# Tuning a minibinder against a bacterial NIPSNAP domain-containing protein

The starting design is a 91-residue minibinder that rests an N-terminal loop and two helices against its target, a bacterial NIPSNAP domain-containing protein.

Starting design: QHPFNFGLLAGLILDQYIIEVKKNKDSGVTKKEIKELEKLAKKIKKSKDPEKDLKKFFKIAEKGDKEWAEDLKKILKWFREDIALAEKRAQ

Target: MIVARHEYTVASGRADEALAWLREVRDWESYRLIYPRGCQISAMTVGRVHKVVVEAEYASLEEYLACLRSATRQKEYAAWRRRQGDLCLDVYGCYRHANGAAEELEGAPSLA

The two are predicted to dock like this:
Amino acid sequence: MIVARHEYTVASGRADEALAWLREVRDWESYRLIYPRGCQISAMTVGRVHKVVVEAEYASLEEYLACLRSATRQKEYAAWRRRQGDLCLDVYGCYRHANGAAEELEGAPSLA
Amino acid sequence: QHPFNFGLLAGLILDQYIIEVKKNKDSGVTKKEIKELEKLAKKIKKSKDPEKDLKKFFKIAEKGDKEWAEDLKKILKWFREDIALAEKRAQ
């Protein structure tokens, strides 16, 4: 299991709009195709910088990318994505293993 | 944590295309071309400058599942835009 994390740096004065923007995906009929295990949406402030964050759990990077493809095929996606440029200054993406024991396995070629 | 980087994400997405071409469709892509796609995807995952290899990949891939190949190009375009923005801000 991995947790994919996207941190959006929010344009000045746009934090409430950016949160609402991330939450819109939960109302799509395709929500569970994109986030099979749901997503967590939060806000934080680092100094003067506001960020909105989405985290979601996936079985693998392969599942994450299949779900990303599913998102890009939705009718709502292009309009939703274009709003990113107005609401956000940048985005940072990362992943981590969801299991504490997985640290020893990060350098391993296989879990079997 | 592990940052997403372009080469890794690109290579993993290309693997998804190859899996679908091998599994489910009478494609315009031969077995020899599939092996070339696999070589390119491996190289791209570890490349500092994958753009030449991506061009080669998509020349072959468009003969197969053209719709999926176009979806991949869009995803890669959005990744490039996100990475370029992050690089600009690091300056």

In the binder's loop, His2 and Phe4 form backbone hydrogen bonds with a target strand. Helix 1 lies against target Leu61 and Leu65, while helix 4 combines nonpolar packing with salt bridges to target Arg69, Arg73, Arg81 and Asp90.

All structures and outcomes are computed rather than measured, so read each binding effect as a prediction. Each mutant is built on and compared with the incumbent, the best design so far. Residues belong to the binder unless labelled as the target's.

## Gln1→Asn, Phe4→Tyr and Ile75→Ala

How does this mutant compare with the starting design?

Prediction: It probably underperforms by a wide margin.

Gln1 originally touches target Cys94, Phe4 lies against target Tyr64 and the strand, and Ile75 meets target Arg69 and Thr72. The mutant cannot be placed reliably. An added hydroxyl or lost bulk could disturb packing, but no substitution is isolated.

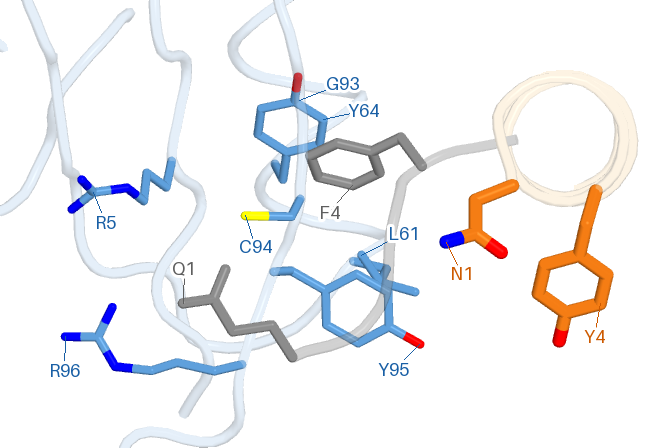
Phe4→Tyr and Gln1→Asn overlaid on the earlier pose near target Tyr64, Cys94 and Tyr95, with old side chains gray, new ones orange and target residues blue. Dashes in these pictures mark polar contacts in a single prediction; the text goes by what most predictions agree on, which may be fewer bonds.

## Leu12→Pro, Glu20→Asp and Asp82→Glu

Which direction does binding move with these substitutions?

Prediction: Sharply downward.

Leu12 covers target Leu61 and Leu65, Asp82 pairs with target Arg81, and Glu20 has no steady partner. No dependable pose emerges. Proline may distort helix 1, though the other changes could contribute.

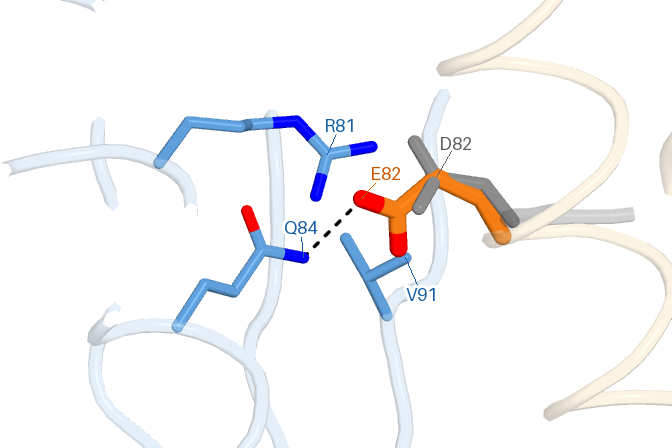
Asp82→Glu beside target Arg81, Gln84 and Val91.

## Asp71→Gln and Ile75→Asp

Does binding get worse or better with this pair?

Prediction: Worse, most likely.

The pair removes the charge that engages target Arg69 and Arg73 and puts a carboxylate at a nonpolar packing position. Either could hurt, and the mutant's placement is uncertain.

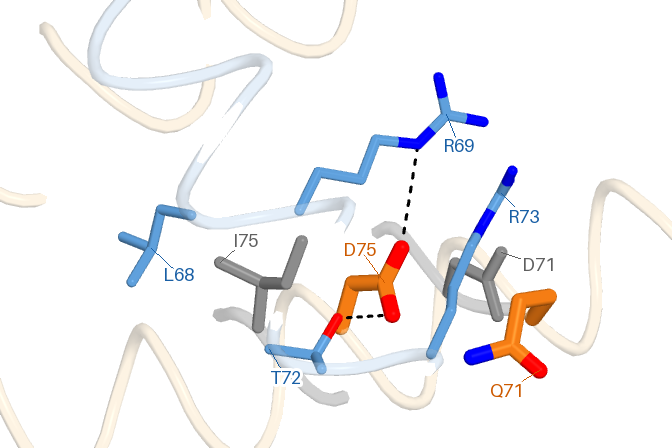
Asp71→Gln and Ile75→Asp near target Leu68, Arg69, Thr72 and Arg73.

## Leu12→Phe and Asp82→Glu

Are these substitutions a help, a hindrance or neither?

Prediction: A major hindrance.

Both enlarge side chains already in contact, Leu12 with target Leu61 and Leu65, and Asp82 with target Arg81 and Val91. Crowding is plausible, but there is no trustworthy pose to confirm it.

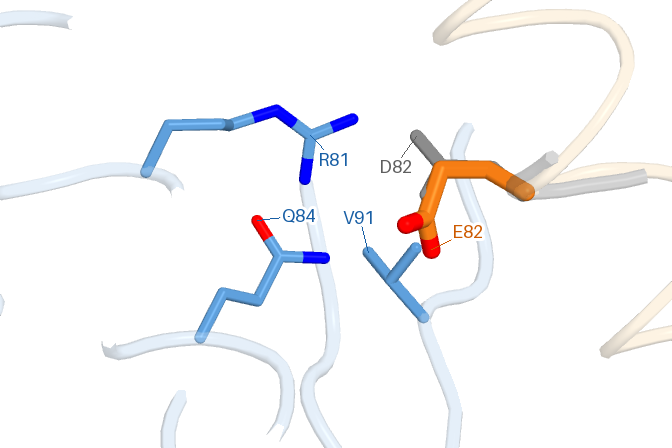
Asp82→Glu overlaid on the earlier pose near target Arg81, Gln84 and Val91.

## Asp71→Ile

Would this mutant lose grip on the target?

Prediction: Yes, its grip would loosen.

Isoleucine cannot reproduce aspartate's salt bridges to target Arg69 and Arg73. With the new pose unresolved, the lost charge is a likely explanation.

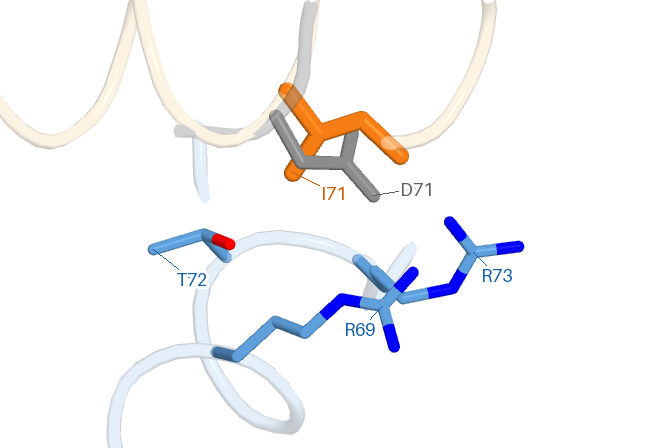
Asp71→Ile overlaid on the earlier pose near target Arg69, Thr72 and Arg73.

## Ile75→Met

Does this substitution leave affinity unchanged?

Prediction: No, affinity increases greatly.

Methionine keeps isoleucine's contacts with target Arg69 and Thr72 and also reaches target Leu68. Its longer, unbranched chain seems to fit this helix surface better. Elsewhere, Asp71 gains packing against target Arg69, Trp78 meets target Ala78, and Asp82 hydrogen-bonds to target Gln84. This mutant becomes the incumbent.

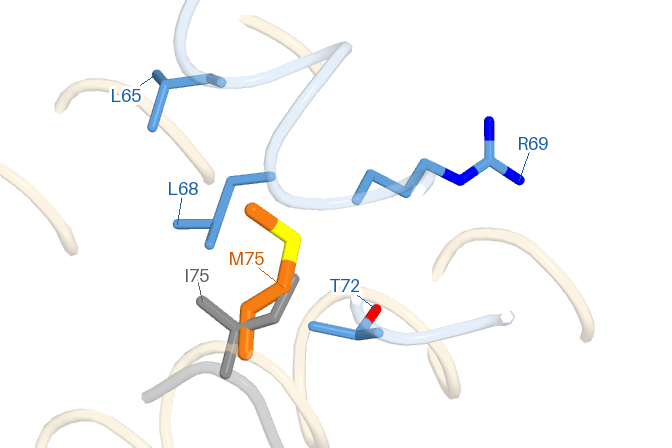
Ile75→Met among target Leu65, Leu68, Arg69 and Thr72.

## Asp71→Gln

How does this mutant fare against the incumbent?

Prediction: It probably falls far short.

Glutamine is polar but neutral, and the binder no longer settles convincingly. Hydrogen bonding alone appears unable to replace the salt bridges to target Arg69 and Arg73.

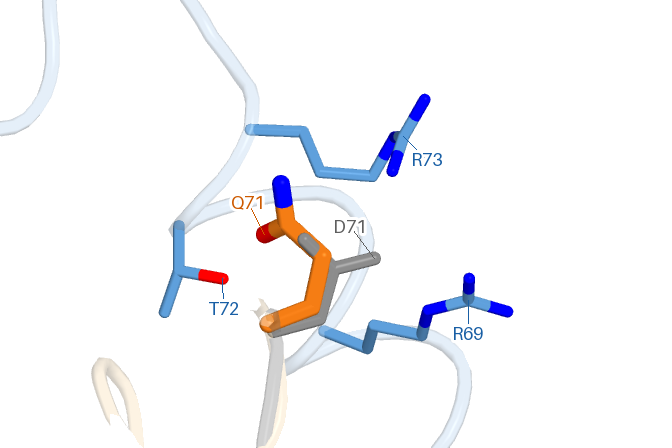
Asp71→Gln overlaid on the earlier pose near target Arg69, Thr72 and Arg73.

## Leu8→Trp

Which way does binding move with tryptophan here?

Prediction: Steeply downward.

Leu8, in helix 1, only grazes target Tyr95. Tryptophan finds no lasting contact, and Phe4 loses its packing against target Ala4 and Leu61. The large ring may unsettle the neighbouring loop.

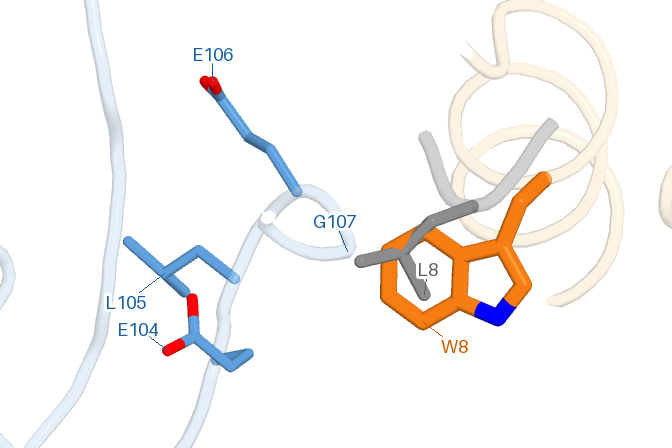
Leu8→Trp near target Glu104, Leu105, Glu106 and Gly107, with the old binder overlaid on the new pose.

## Phe4→Met

Is binding worse or better with methionine in the loop?

Prediction: Most likely worse.

Phe4 packs broadly, including against target Tyr64 and Tyr95, whereas methionine meets only target Gly107. The pose shifts, and although Gln16 gains contact with target Leu65, Gln1 and His2 lose their strand contacts. The phenyl ring probably anchors this loop.

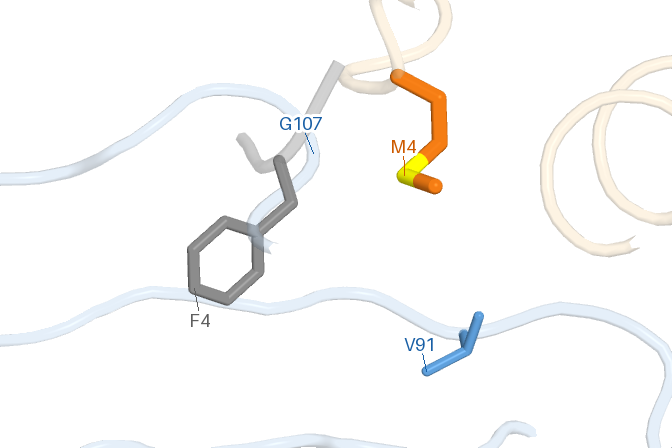
Phe4→Met near target Val91 and Gly107, with the old binder overlaid on the new pose.

## Trp68→Ile and Leu72→Met

What is the verdict on this pair: help, hindrance or neither?

Prediction: A help.

In helix 4, Trp68 rests against target Arg69 and Leu72 has no steady contact. Both replacements merely brush that arginine, and Ile13 loses contact with target Leu65. These contacts do not explain the gain. Both substitutions are carried forward.

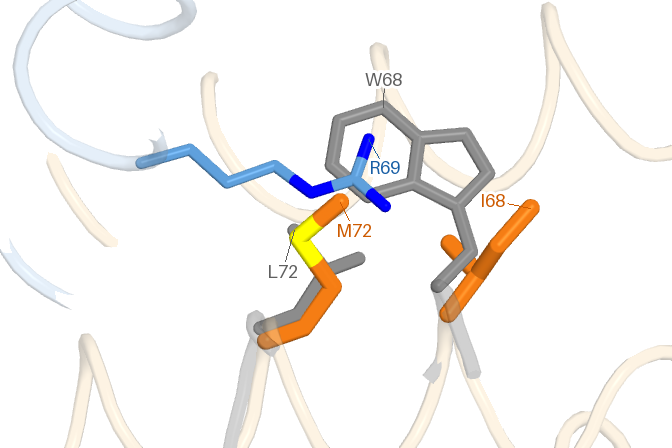
Trp68→Ile and Leu72→Met beside target Arg69.

## Leu85→Ile

Would the binder lose grip with this substitution?

Prediction: No, its grip stays about the same.

Packing moves from target Leu89 and Asp90 to target Gly85. Arg89 trades its salt bridge with target Asp90 for a hydrogen bond to the backbone of target Gly85, and Gln16 meets target Glu62. Gains and losses may cancel, and the incumbent stays.

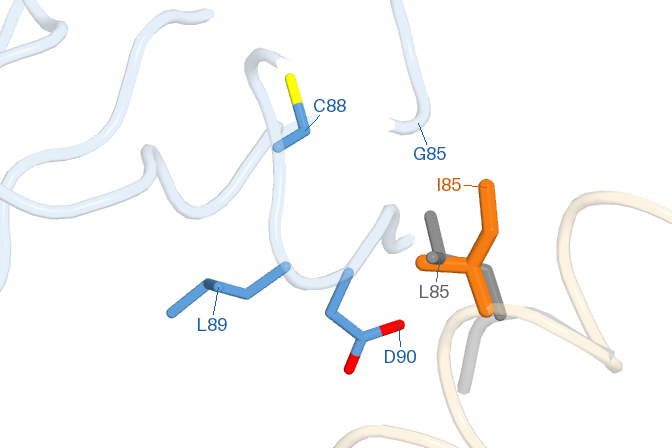
Leu85→Ile near target Gly85, Cys88, Leu89 and Asp90.

## Leu12→Phe

Does phenylalanine here leave affinity intact?

Prediction: No, affinity drops.

In the incumbent, Leu12 touches only target Leu65, while the ring also reaches target Leu61 and Glu62. Broader contact does not explain a loss, though the rigid ring may fit less comfortably.

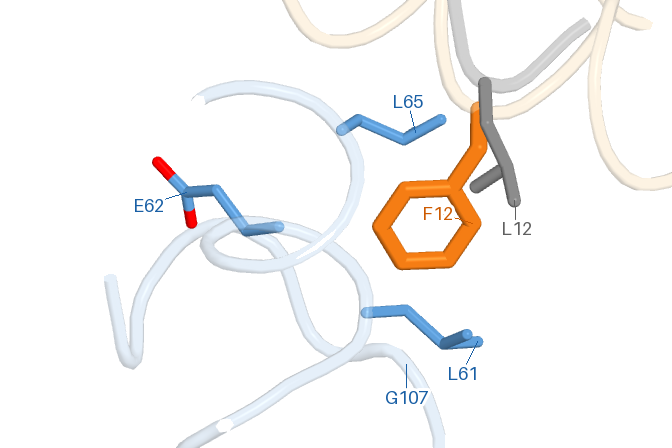
Leu12→Phe near target Leu61, Glu62 and Leu65.

## Asp71→His and Arg89→Trp

How does this pair measure up to the incumbent?

Prediction: It probably performs far worse.

Asp71 pairs with target Arg69 and Arg73, and Arg89 with target Asp90. The mutant gives up both charges and has no reliable pose. Their separate costs are unknown.

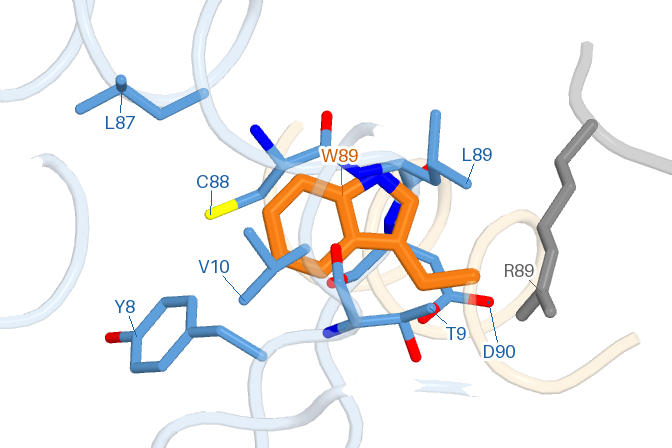
Arg89→Trp overlaid on the earlier pose near target Thr9, Leu89 and Asp90.

## Asp71→Pro

Where does binding go with proline here?

Prediction: Far downward.

Proline cannot form the salt bridges to target Arg69 and Arg73 and, lacking a backbone amide hydrogen, may also bend helix 4. The binder's placement becomes uncertain.

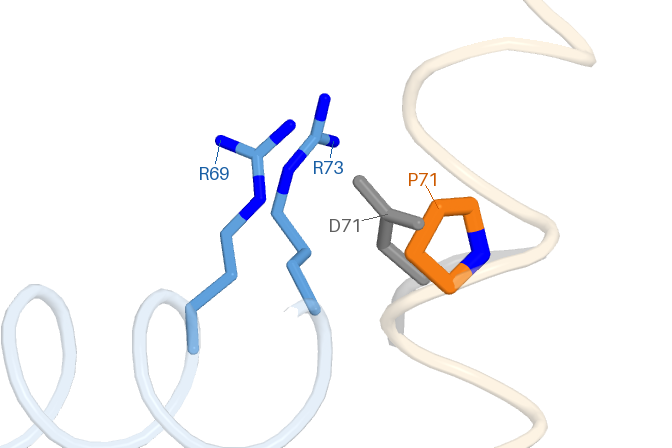
Asp71→Pro overlaid on the earlier pose near target Arg69 and Arg73.

## Gln1→Phe, Phe4→Tyr and Trp78→Glu

Does this mutant bind worse or better?

Prediction: Much worse, most likely.

Gln1 and Phe4 lie along the target strand, while Trp78 covers target Tyr77, Ala78 and Arg81. No convincing pose remains. Losing the large ring could be costly, but the loop changes cannot be ruled out.

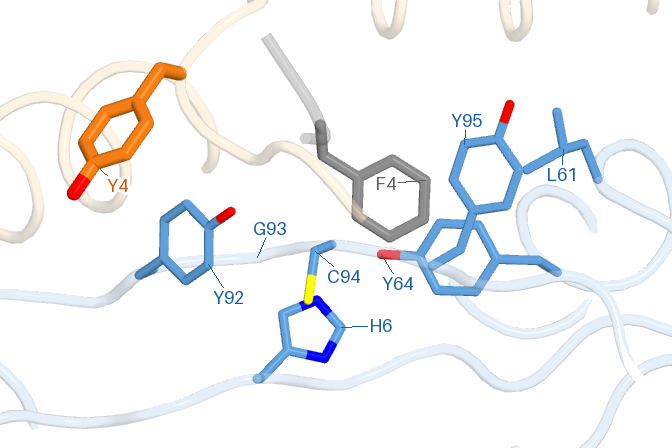
Phe4→Tyr overlaid on the earlier pose near target His6, Leu61, Tyr64 and Tyr95.

## Trp78→Tyr

Is tyrosine here a help, a hindrance or neither?

Prediction: A help.

Tyrosine retains the packing against target Tyr77 and Arg81 and the backbone hydrogen bond to that arginine, while exchanging target Ala78 for target Thr72. Ile13 regains target Leu65. The smaller ring may let the helices seat better. Tyr78 joins the incumbent.

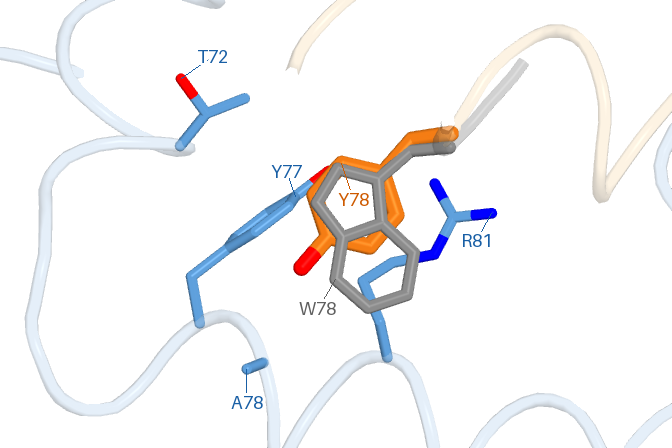
Trp78→Tyr among target Thr72, Tyr77, Ala78 and Arg81.

## Pro3→Tyr and Glu67→Tyr

Would these tyrosines cost the binder its grip?

Prediction: Yes, its grip would loosen greatly.

Pro3 skims the target strand, and Glu67 forms a salt bridge with target Arg73. The mutant has no dependable pose. Lost loop rigidity, lost charge or both could be responsible.

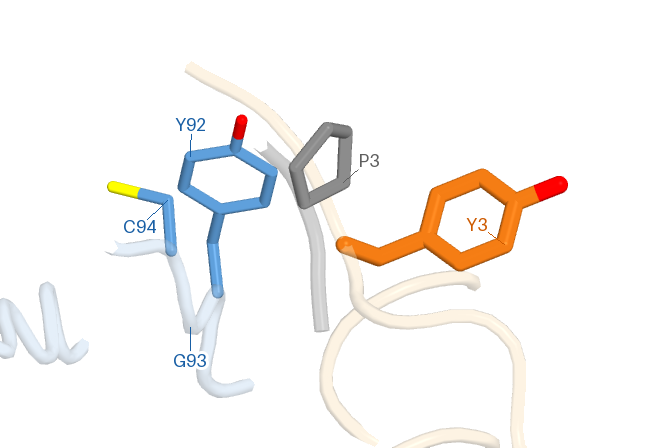
Pro3→Tyr overlaid on the earlier pose near target Tyr92, Gly93 and Cys94.

## Pro3→Trp

Is affinity preserved with this substitution?

Prediction: No, affinity falls.

Proline's light touch on the strand gives way to no steady contact. The binder shifts, gaining contacts with target Ala108, Pro109 and Ser110, while His2 loses target Tyr95 and Phe4 loses target Ala4. Proline may shape the loop for strand pairing.

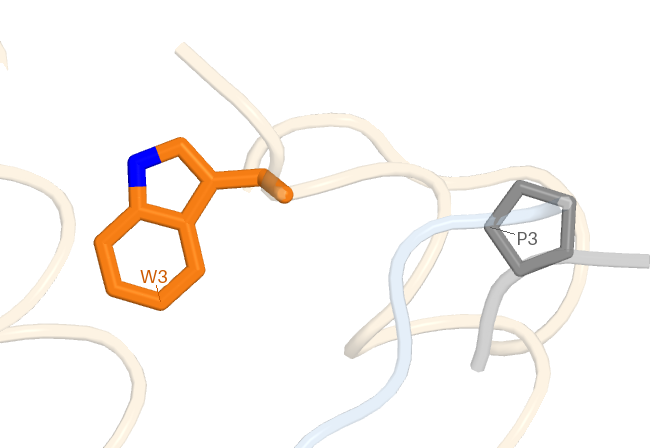
Pro3→Trp with the old binder overlaid on the new pose and no target residue close enough to draw.

## Leu9→Met, Ile19→Arg and Leu85→Lys

How does this mutant compare with the incumbent?

Prediction: It probably outperforms it.

Where Leu9 only brushes target Leu65, methionine packs against target Tyr64 and Leu65. Ile19 has no steady partner, and arginine just reaches target Glu62. Lys85 keeps target Leu89, gives up target Asp90 and hydrogen-bonds to the backbone of target Gly85 and Cys88, where a helix end may suit its positive charge.

Met72 also settles against target Arg69, while Phe4 loses target Ala4 and Leu61. No single substitution can take the credit, and all three are kept.

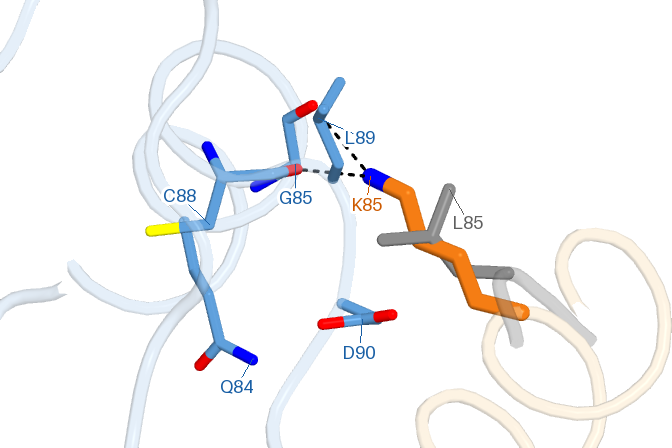
Leu85→Lys near target Gly85, Cys88, Leu89 and Asp90.

## The final design

The best design carries Leu9→Met, Ile19→Arg, Trp68→Ile, Leu72→Met, Ile75→Met, Trp78→Tyr and Leu85→Lys. It is predicted to bind far better than the start, with a confidently modelled interface.

Final sequence: QHPFNFGLMAGLILDQYIREVKKNKDSGVTKKEIKELEKLAKKIKKSKDPEKDLKKFFKIAEKGDKEIAEDMKKMLKYFREDIAKAEKRAQ

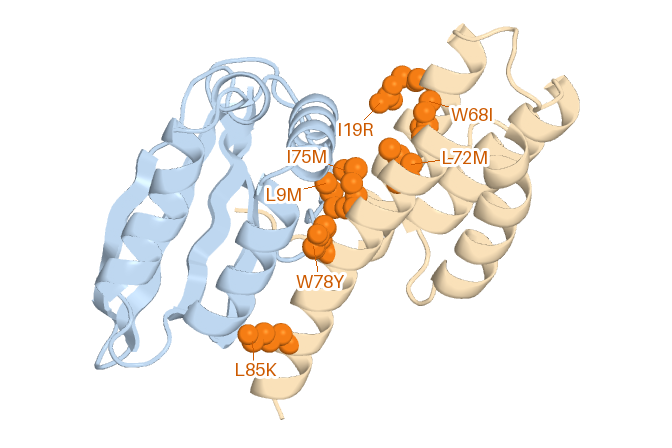
The final complex, with the target pale blue, the binder pale orange and side chains that differ from the start as orange spheres.

## What this target wants from a binder

Along the target strand, the predictions favor a loop that pairs through the backbones of His2 and Phe4, with proline at 3 and a phenyl ring at 4.

Against target Leu65 and Leu68, they favor nonpolar packing from leucine at 12 and especially methionine at 75, alongside Met9, Ile13 and Phe79. Tyrosine is preferred to tryptophan at 78, beside target Tyr77 and Arg81.

Facing the target's arginines, they favor acidic side chains, most clearly Asp71. Glu67 and Asp82 also form salt bridges, while Lys85 and Arg89 engage the target's backbone and its Asp90 respectively, though no mutant isolates these four charges.

The predictions argue against removing the charge at 71, placing proline in the contacting helices, and introducing bulky aromatic rings at 3, 8 or 12.